# Side-chain swaps in a minibinder against a DUF2187 protein

The target is a DUF2187 domain-containing protein from Lactobacillales.

Target sequence: MVRVFDYEKWQFKKIRVFLNDGTSTVGELLSIDDVADNDVDDALVLDVDGNPNIGRPIYQKDIKSIELAD

Starting minibinder: NNEDEALIFFFQKQFKKEAVALMGNAKTIEEFEAILDSLFVKYMSLFANATGGDESLSDAFEELLEFAREKLLRQFKRAQ

Predicted structure:
Amino acid sequence: MVRVFDYEKWQFKKIRVFLNDGTSTVGELLSIDDVADNDVDDALVLDVDGNPNIGRPIYQKDIKSIELAD
Amino acid sequence: NNEDEALIFFFQKQFKKEAVALMGNAKTIEEFEAILDSLFVKYMSLFANATGGDESLSDAFEELLEFAREKLLRQFKRAQ
Repeated sequence: MVRVFDYEKWQFKKIRVFLNDGTSTVGELLSIDDVADNDVDDALVLDVDGNPNIGRPIYQKDIKSIELAD
Repeated sequence: NNEDEALIFFFQKQFKKEAVALMGNAKTIEEFEAILDSLFVKYMSLFANATGGDESLSDAFEELLEFAREKLLRQFKRAQ
């Protein structure tokens, strides 16, 4: 299981996140949320919709791996 | 309005980007707090310039910067 806070230096870079269910998501990493922010889990917040004020959380428990994307 | 929201978004994102770029220069939370305090003052001034000193917009921006500051401090602690 990945630790999302290890990826702090990848903020504002485009990343690809592979999920445990076999799917993947690509977007700009906007922030890293602590579980206190959402009551679910520590999370990566990605811009997948083109609106950086509304990010999609991807919860740490669901992440298989992360890589930089271009 | 839409233009005001765009300015808030732009400056908030620039604040966060600069803070993240400088995060590696801090060895302690106190050093990072000093960096964030300097950036906070900088971006409040830049925003005021861009908006003609509008008090309502500055208050809204300040709240968003305080929120961003708190999240960046927590992120710094968790990354240690």

All structures and binding outcomes here are computational estimates, and none has been measured.

(1) If we introduce K13→I and Q75→Y into the binder, predicted binding becomes much looser. In the starting design, K13 on helix 1 lies against target F12 and forms a salt bridge with target E28, while Q75 on helix 3 touches target E8 and hydrogen-bonds to target Q11. The variant cannot be placed reliably, and the starting design remains the parent, the best design so far.

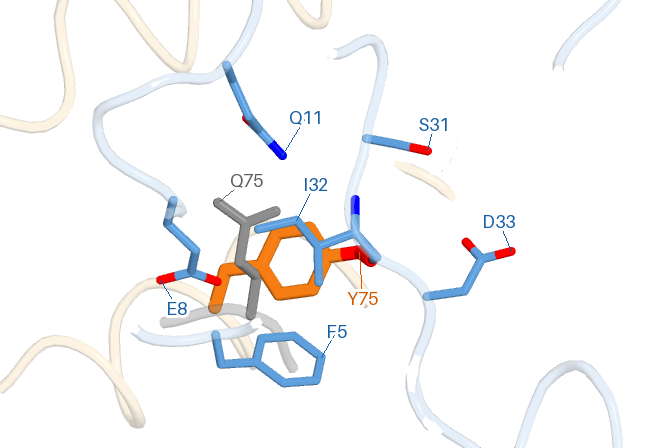
Q75→Y near target F5, E8, Q11 and I32, with the old side chain gray, the new one orange and target residues blue. Throughout, dashed lines are the polar contacts of just the one model drawn; some don't hold up in repeat predictions, and the text doesn't count them.

(2) Variant Q75→Y, on its own, is predicted to bind far more loosely than the parent. This swap is therefore enough to unsettle the complex, perhaps because a bulky ring cannot reproduce the glutamine's hydrogen bond to target Q11. The effect of K13→I remains unknown.

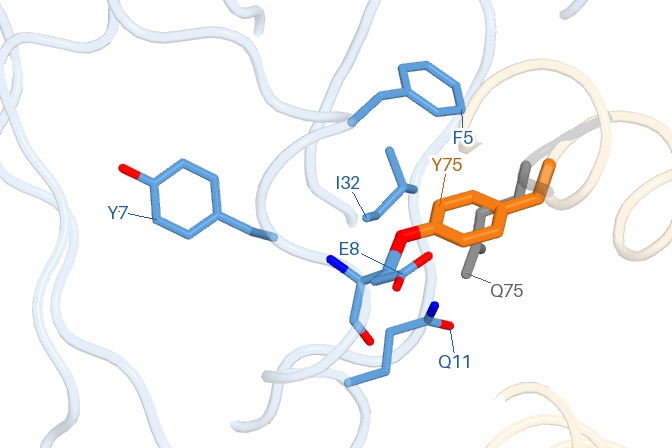
Q75→Y near target F5, Y7, E8, Q11 and I32.

(3) M23→Q in the binder leaves predicted binding about as it is. M23 on helix 1 has no consistent partner, and glutamine only grazes target E8, suggesting a peripheral position. Binder F9 also loses contact with target P52. The swap is not kept.

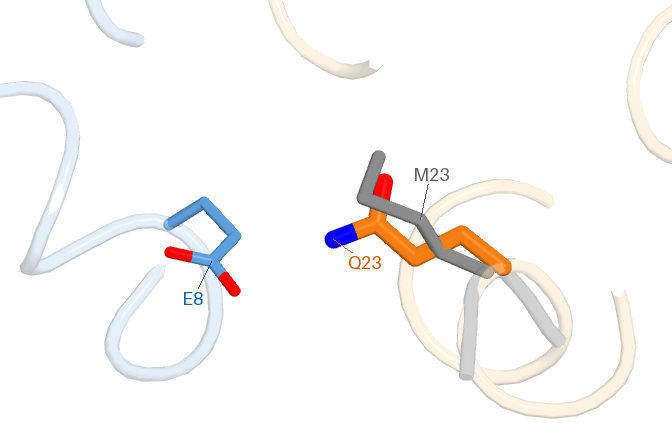
M23→Q near target E8.

(4) If we introduce F9→W and K71→A, modelled binding loosens. On helix 1, tryptophan keeps the phenylalanine's contacts with target P52 and N53, reaches target L30 and hydrogen-bonds to the P52 backbone, while binder K13 gains a salt bridge to target D47. On helix 3, alanine removes the bridge to target D33. That loss may outweigh the gains, though neither swap is tested alone.

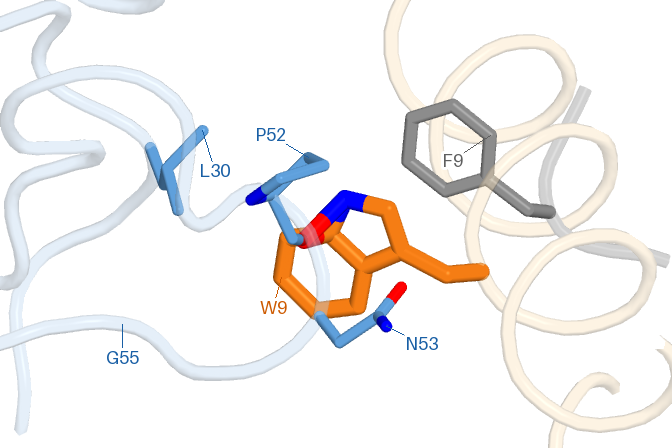
F9→W near target L30, P52, N53 and G55.

(5) Variant F9→H is predicted to bind more tightly than the parent and replaces it. Histidine keeps the contact with target N53 but not P52, and binder Q75 loses its contact with target E8. A smaller, polar ring may suit this target loop, although the contacts alone do not explain the gain.

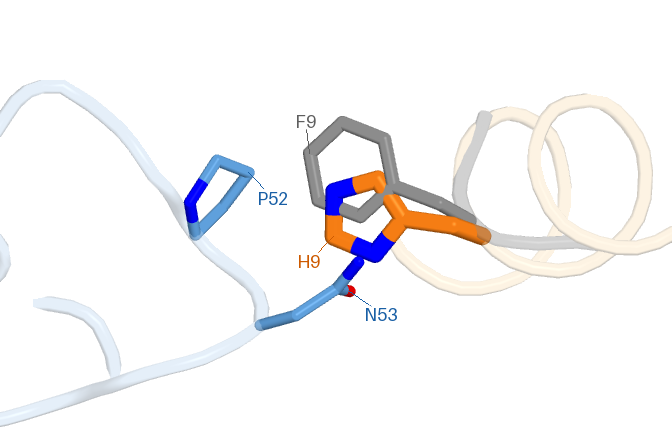
F9→H near target P52 and N53.

(6) R78→I in the binder greatly weakens computed binding. R78 on helix 3 rests against target F5, forms salt bridges with target D34 and D42, and makes a backbone hydrogen bond to target R3 despite their like charges. Isoleucine has neither the reach nor the charge for those bridges, which probably explains why no dependable complex emerges.

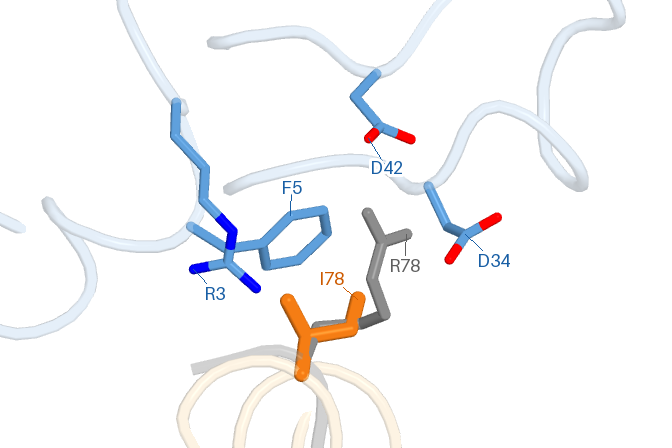
R78→I overlaid on the parent's pose, near target R3, F5, D34 and D42.

(7) If we introduce A79→L, the prediction is looser binding. A79 on helix 3 touches target E8, whereas leucine finds no lasting partner and the binder shifts. Binder H9 and K13 gain bonds to target D47, and K13 reaches target L30, but K13 and K16 leave target F12 and V20 leaves target Q11. The exchange appears unfavorable.

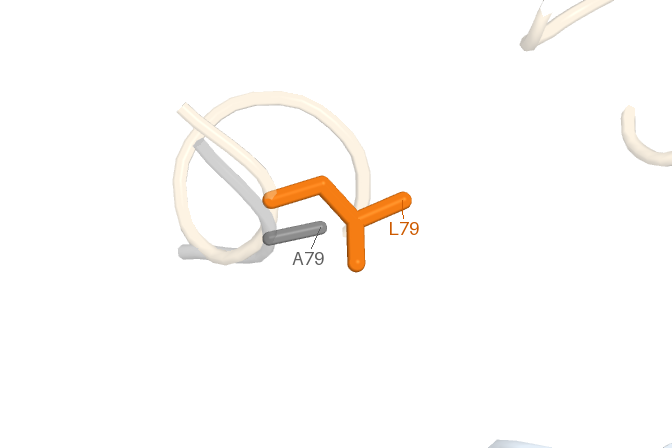
A79→L, with the parent overlaid on the variant's pose and no target residue close enough to draw.

(8) Variant K16→Y with K71→H is expected to bind much more loosely than the parent. K16 on helix 1 contacts target F12 in the parent, and K71 bridges target D33 and D37; the variant's placement is uncertain. A mostly neutral histidine would serve those acids poorly, but the tyrosine may also contribute.

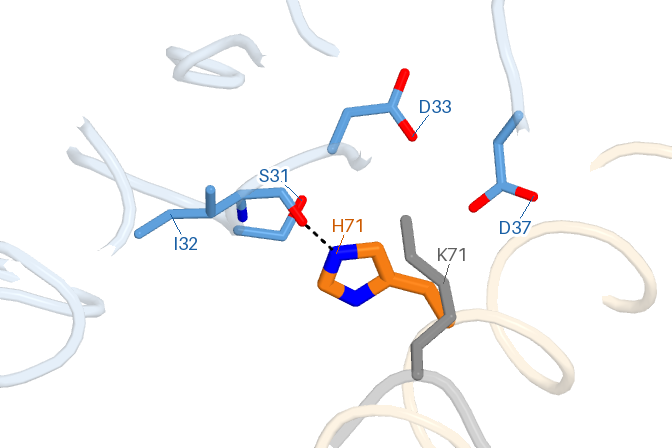
K71→H near target S31, I32, D33 and D37.

(9) K17→V in the binder leaves modelled binding essentially unchanged. Both side chains lean on target F12 from helix 1, suggesting that valine can stand in for the hydrocarbon part of lysine against this ring. The parent retains K17.

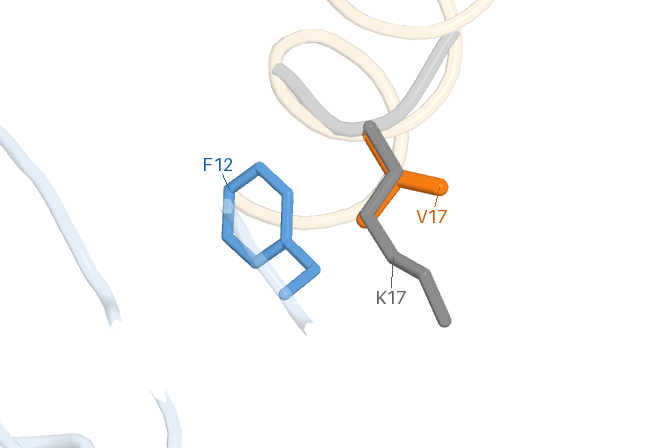
K17→V near target F12.

(10) If we introduce A79→E, predicted binding holds steady. Glutamate puts a negative charge near target E8, which alanine simply touches, and the binder shifts. Binder H9 gains target D47 and I54, and K13 gains target L30, while K13 and K16 lose target F12 and M23 loses target E8. These changes seem to cancel, and the swap is not kept.

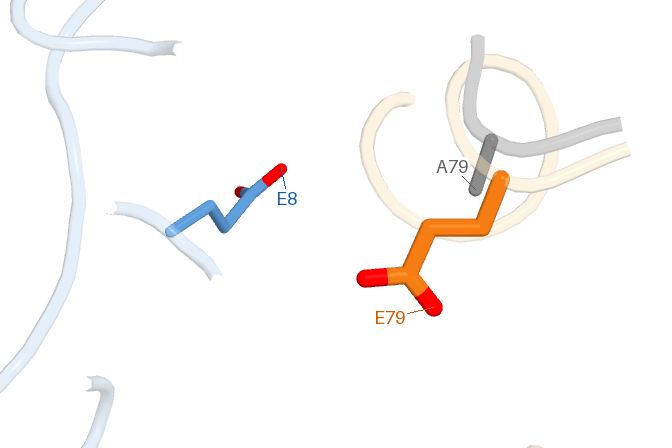
A79→E near target E8, with the parent overlaid on the variant's pose.

(11) Variant R78→E is computed to bind far more loosely than the parent. It has no trustworthy arrangement on the target, plausibly because target D34 and D42, which pair with arginine, would repel glutamate. Together with R78→I, this points to a need for a long, positive side chain.

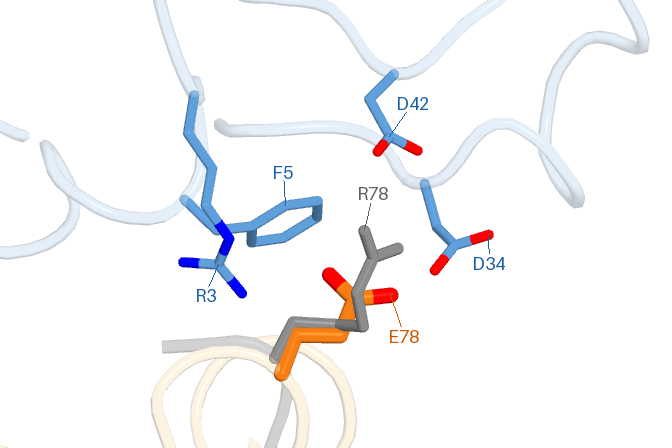
R78→E overlaid on the parent's pose, near target R3, F5, D34 and D42.

(12) V20→P and K71→Q in the binder sharply weaken predicted binding. In the parent, V20 sits against target Q11 and F12, and K71 pairs with target D33 and D37. Proline may distort helix 1 and glutamine cannot form salt bridges, so either could account for the poorly defined complex.

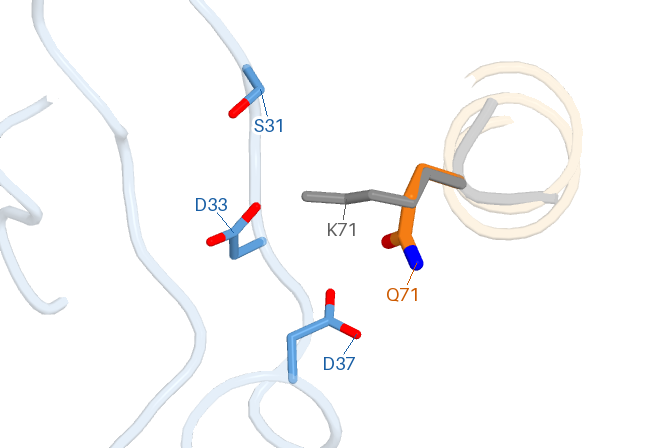
K71→Q overlaid on the parent's pose, near target S31, D33 and D37.

(13) If we introduce E5→R and Q75→P, much looser binding is predicted. The binder docks differently: position 5 on helix 1, previously unengaged, now touches target F12, bridges target E28 and hydrogen-bonds to the backbone of target P52. Proline loses the contact of Q75 with target F5 and its hydrogen bonds to target Q11 and the I32 backbone. It may also disrupt helix 3.

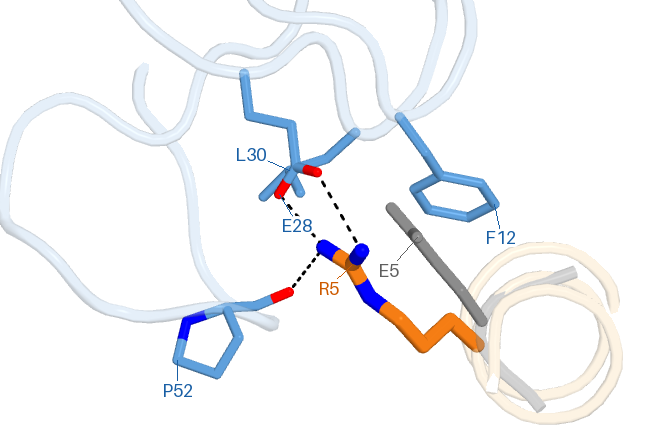
E5→R near target F12, E28, L30 and P52, with the parent overlaid on the variant's pose.

(14) Variant K71→E with Q75→M is modelled as far looser than the parent. No reliable placement is found. Glutamate reverses the charge facing target D33 and D37, and methionine lacks the amide that bonds to target Q11 and the I32 backbone. Both are plausible causes.

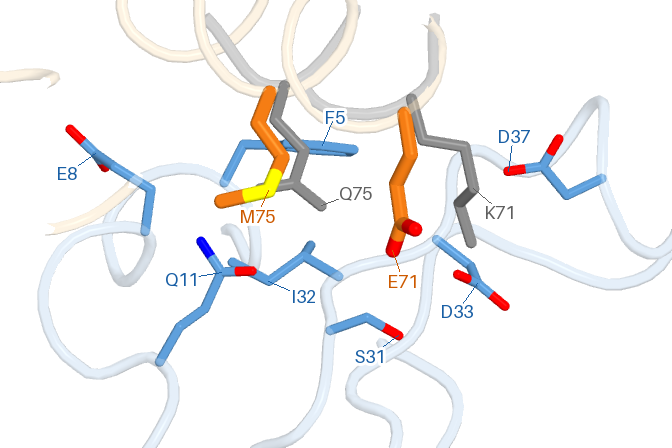
K71→E and Q75→M overlaid on the parent's pose, near target Q11, I32, D33 and D37.

(15) G24→R in the binder strongly weakens expected binding. G24 on helix 1 only brushes target K9, and with arginine the binding geometry becomes uncertain. Crowding, repulsion from that lysine or loss of a backbone shape that favors glycine could be responsible.

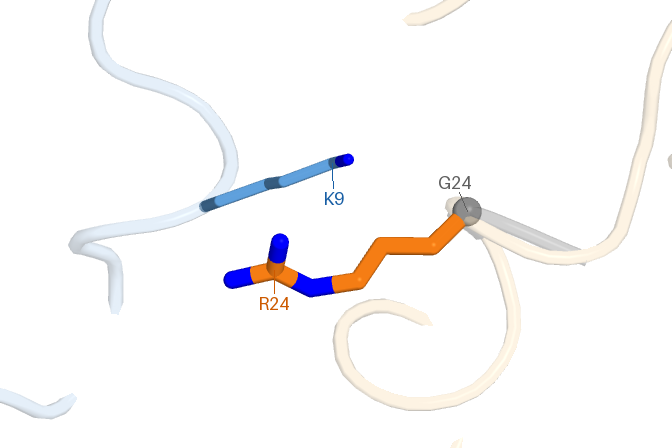
G24→R overlaid on the parent's pose, near target K9.

(16) If we introduce E66→M and E70→H, predicted binding tightens, and this variant becomes the parent. Neither helix 3 position holds a stable target contact before or after. The binder shifts so that H9 hydrogen-bonds to target D47 and lies against D47 and I54, while K13 and K16 draw away from target F12 and V20 from target Q11. Removing negative charge may help against an acidic surface, but the contacts give no direct explanation.

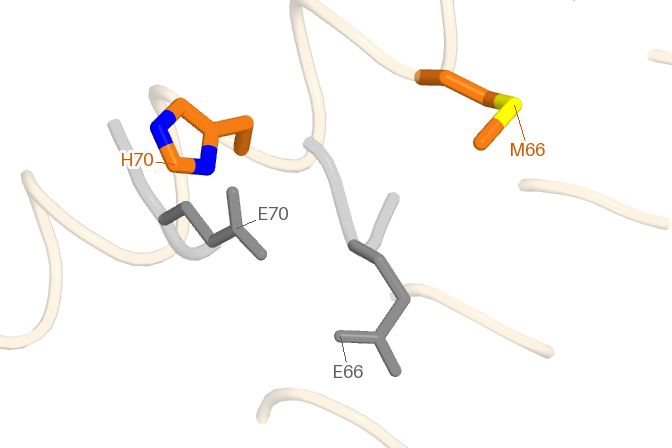
E66→M and E70→H, with no target residue close enough to draw.

(17) Variant H9→F with R74→K is predicted to bind more loosely than the parent. Phenylalanine contacts target L30, P52, N53 and I54 but cannot keep the histidine's hydrogen bond to target D47. On helix 3, lysine preserves the arginine's bridge to target D37 and adds one to D34. Binder E5 gains target N53, and K17 loses its bridge to target E28. The earlier gain from F9→H makes the phenylalanine the likelier cause.

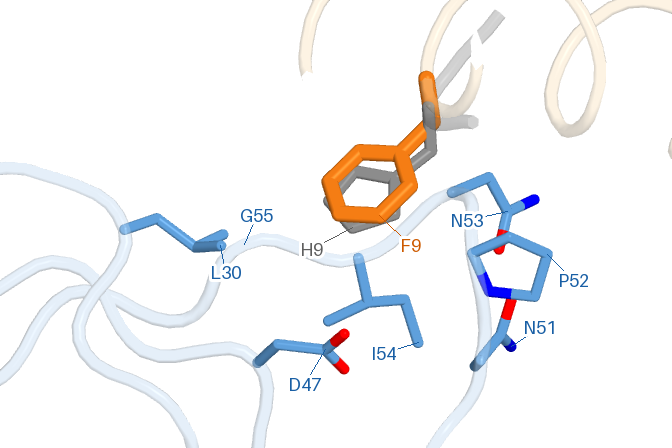
H9→F near target L30, D47, P52, N53 and I54.

(18) K16→L and R74→K in the binder strengthen computed binding, and both are carried forward. Where K16 only skims target F12 and S31, leucine settles against target F12 and L30, a natural match for a nonpolar side chain. K74 again bridges target D34 as well as D37. Binder Q12, V20 and H70 gain contacts with target I54, Q11 and D37, respectively, while H9 loses its packing against target D47 but keeps the hydrogen bond. Neither swap can be credited alone.

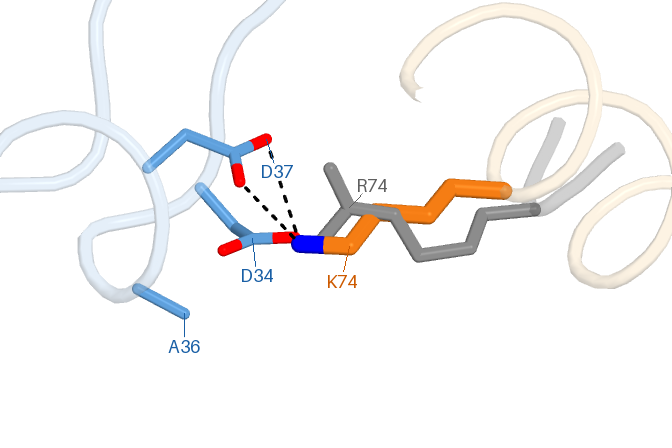
R74→K near target D34, A36 and D37.

(19) If we introduce H9→N and Q75→H, modelled binding becomes much looser, and the parent stands. The variant cannot be positioned with confidence. Asparagine may be too short to reach target D47 and I54 as H9 does, and a rigid ring may not match the fit of Q75 against target E8 and Q11.

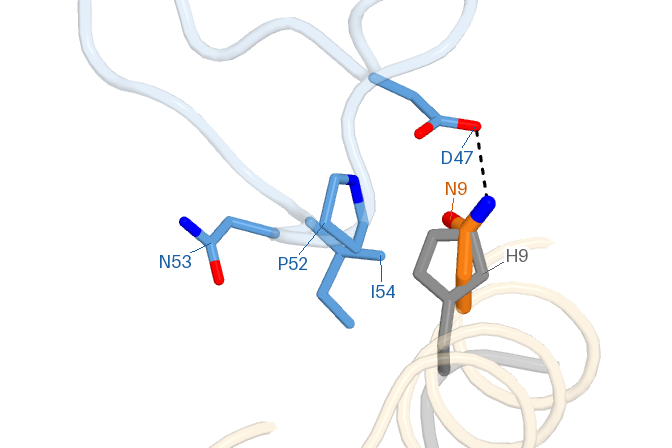
H9→N near target D47, P52, N53 and I54.

The best design is variant 18, which carries F9→H, K16→L, E66→M, E70→H and R74→K. It is predicted to bind far more tightly than the starting design, through a confidently modelled interface.

Final minibinder: NNEDEALIHFFQKQFLKEAVALMGNAKTIEEFEAILDSLFVKYMSLFANATGGDESLSDAFEELLMFARHKLLKQFKRAQ

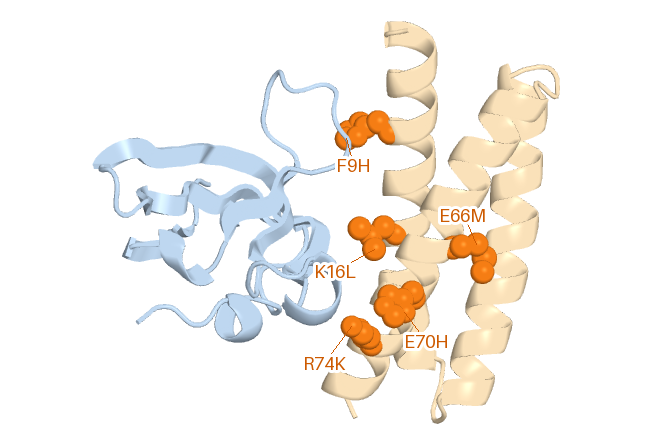
The final complex, with the target pale blue, the binder pale orange and side chains that differ from the start as orange spheres.

On binder helix 1, the predictions favor nonpolar L16 and V20 against target F12, with L16 also covering target L30. Beside them, K13 and K17 pair with target E28, and K13 also with target D47, although valine is tolerated at 17. Position 9 favors histidine, a polar ring able to bond to target D47 while touching target I54.

On binder helix 3, they favor positive side chains facing the target's acids: K71 at target D33, K74 at target D34 and D37, and R78 at target E8, where it also rests on target F5. Glutamine at 75 supplies the hydrogen bond to target Q11, and the glutamates at 66 and 70 are better replaced, at least as a pair.

The predictions argue against isoleucine or glutamate at binder position 78, tyrosine at 75, arginine at 24 and leucine at 79. Losing the charge at 71, other replacements of Q75 and prolines within the helices also accompany weaker predicted binding, though each is seen only alongside a second swap.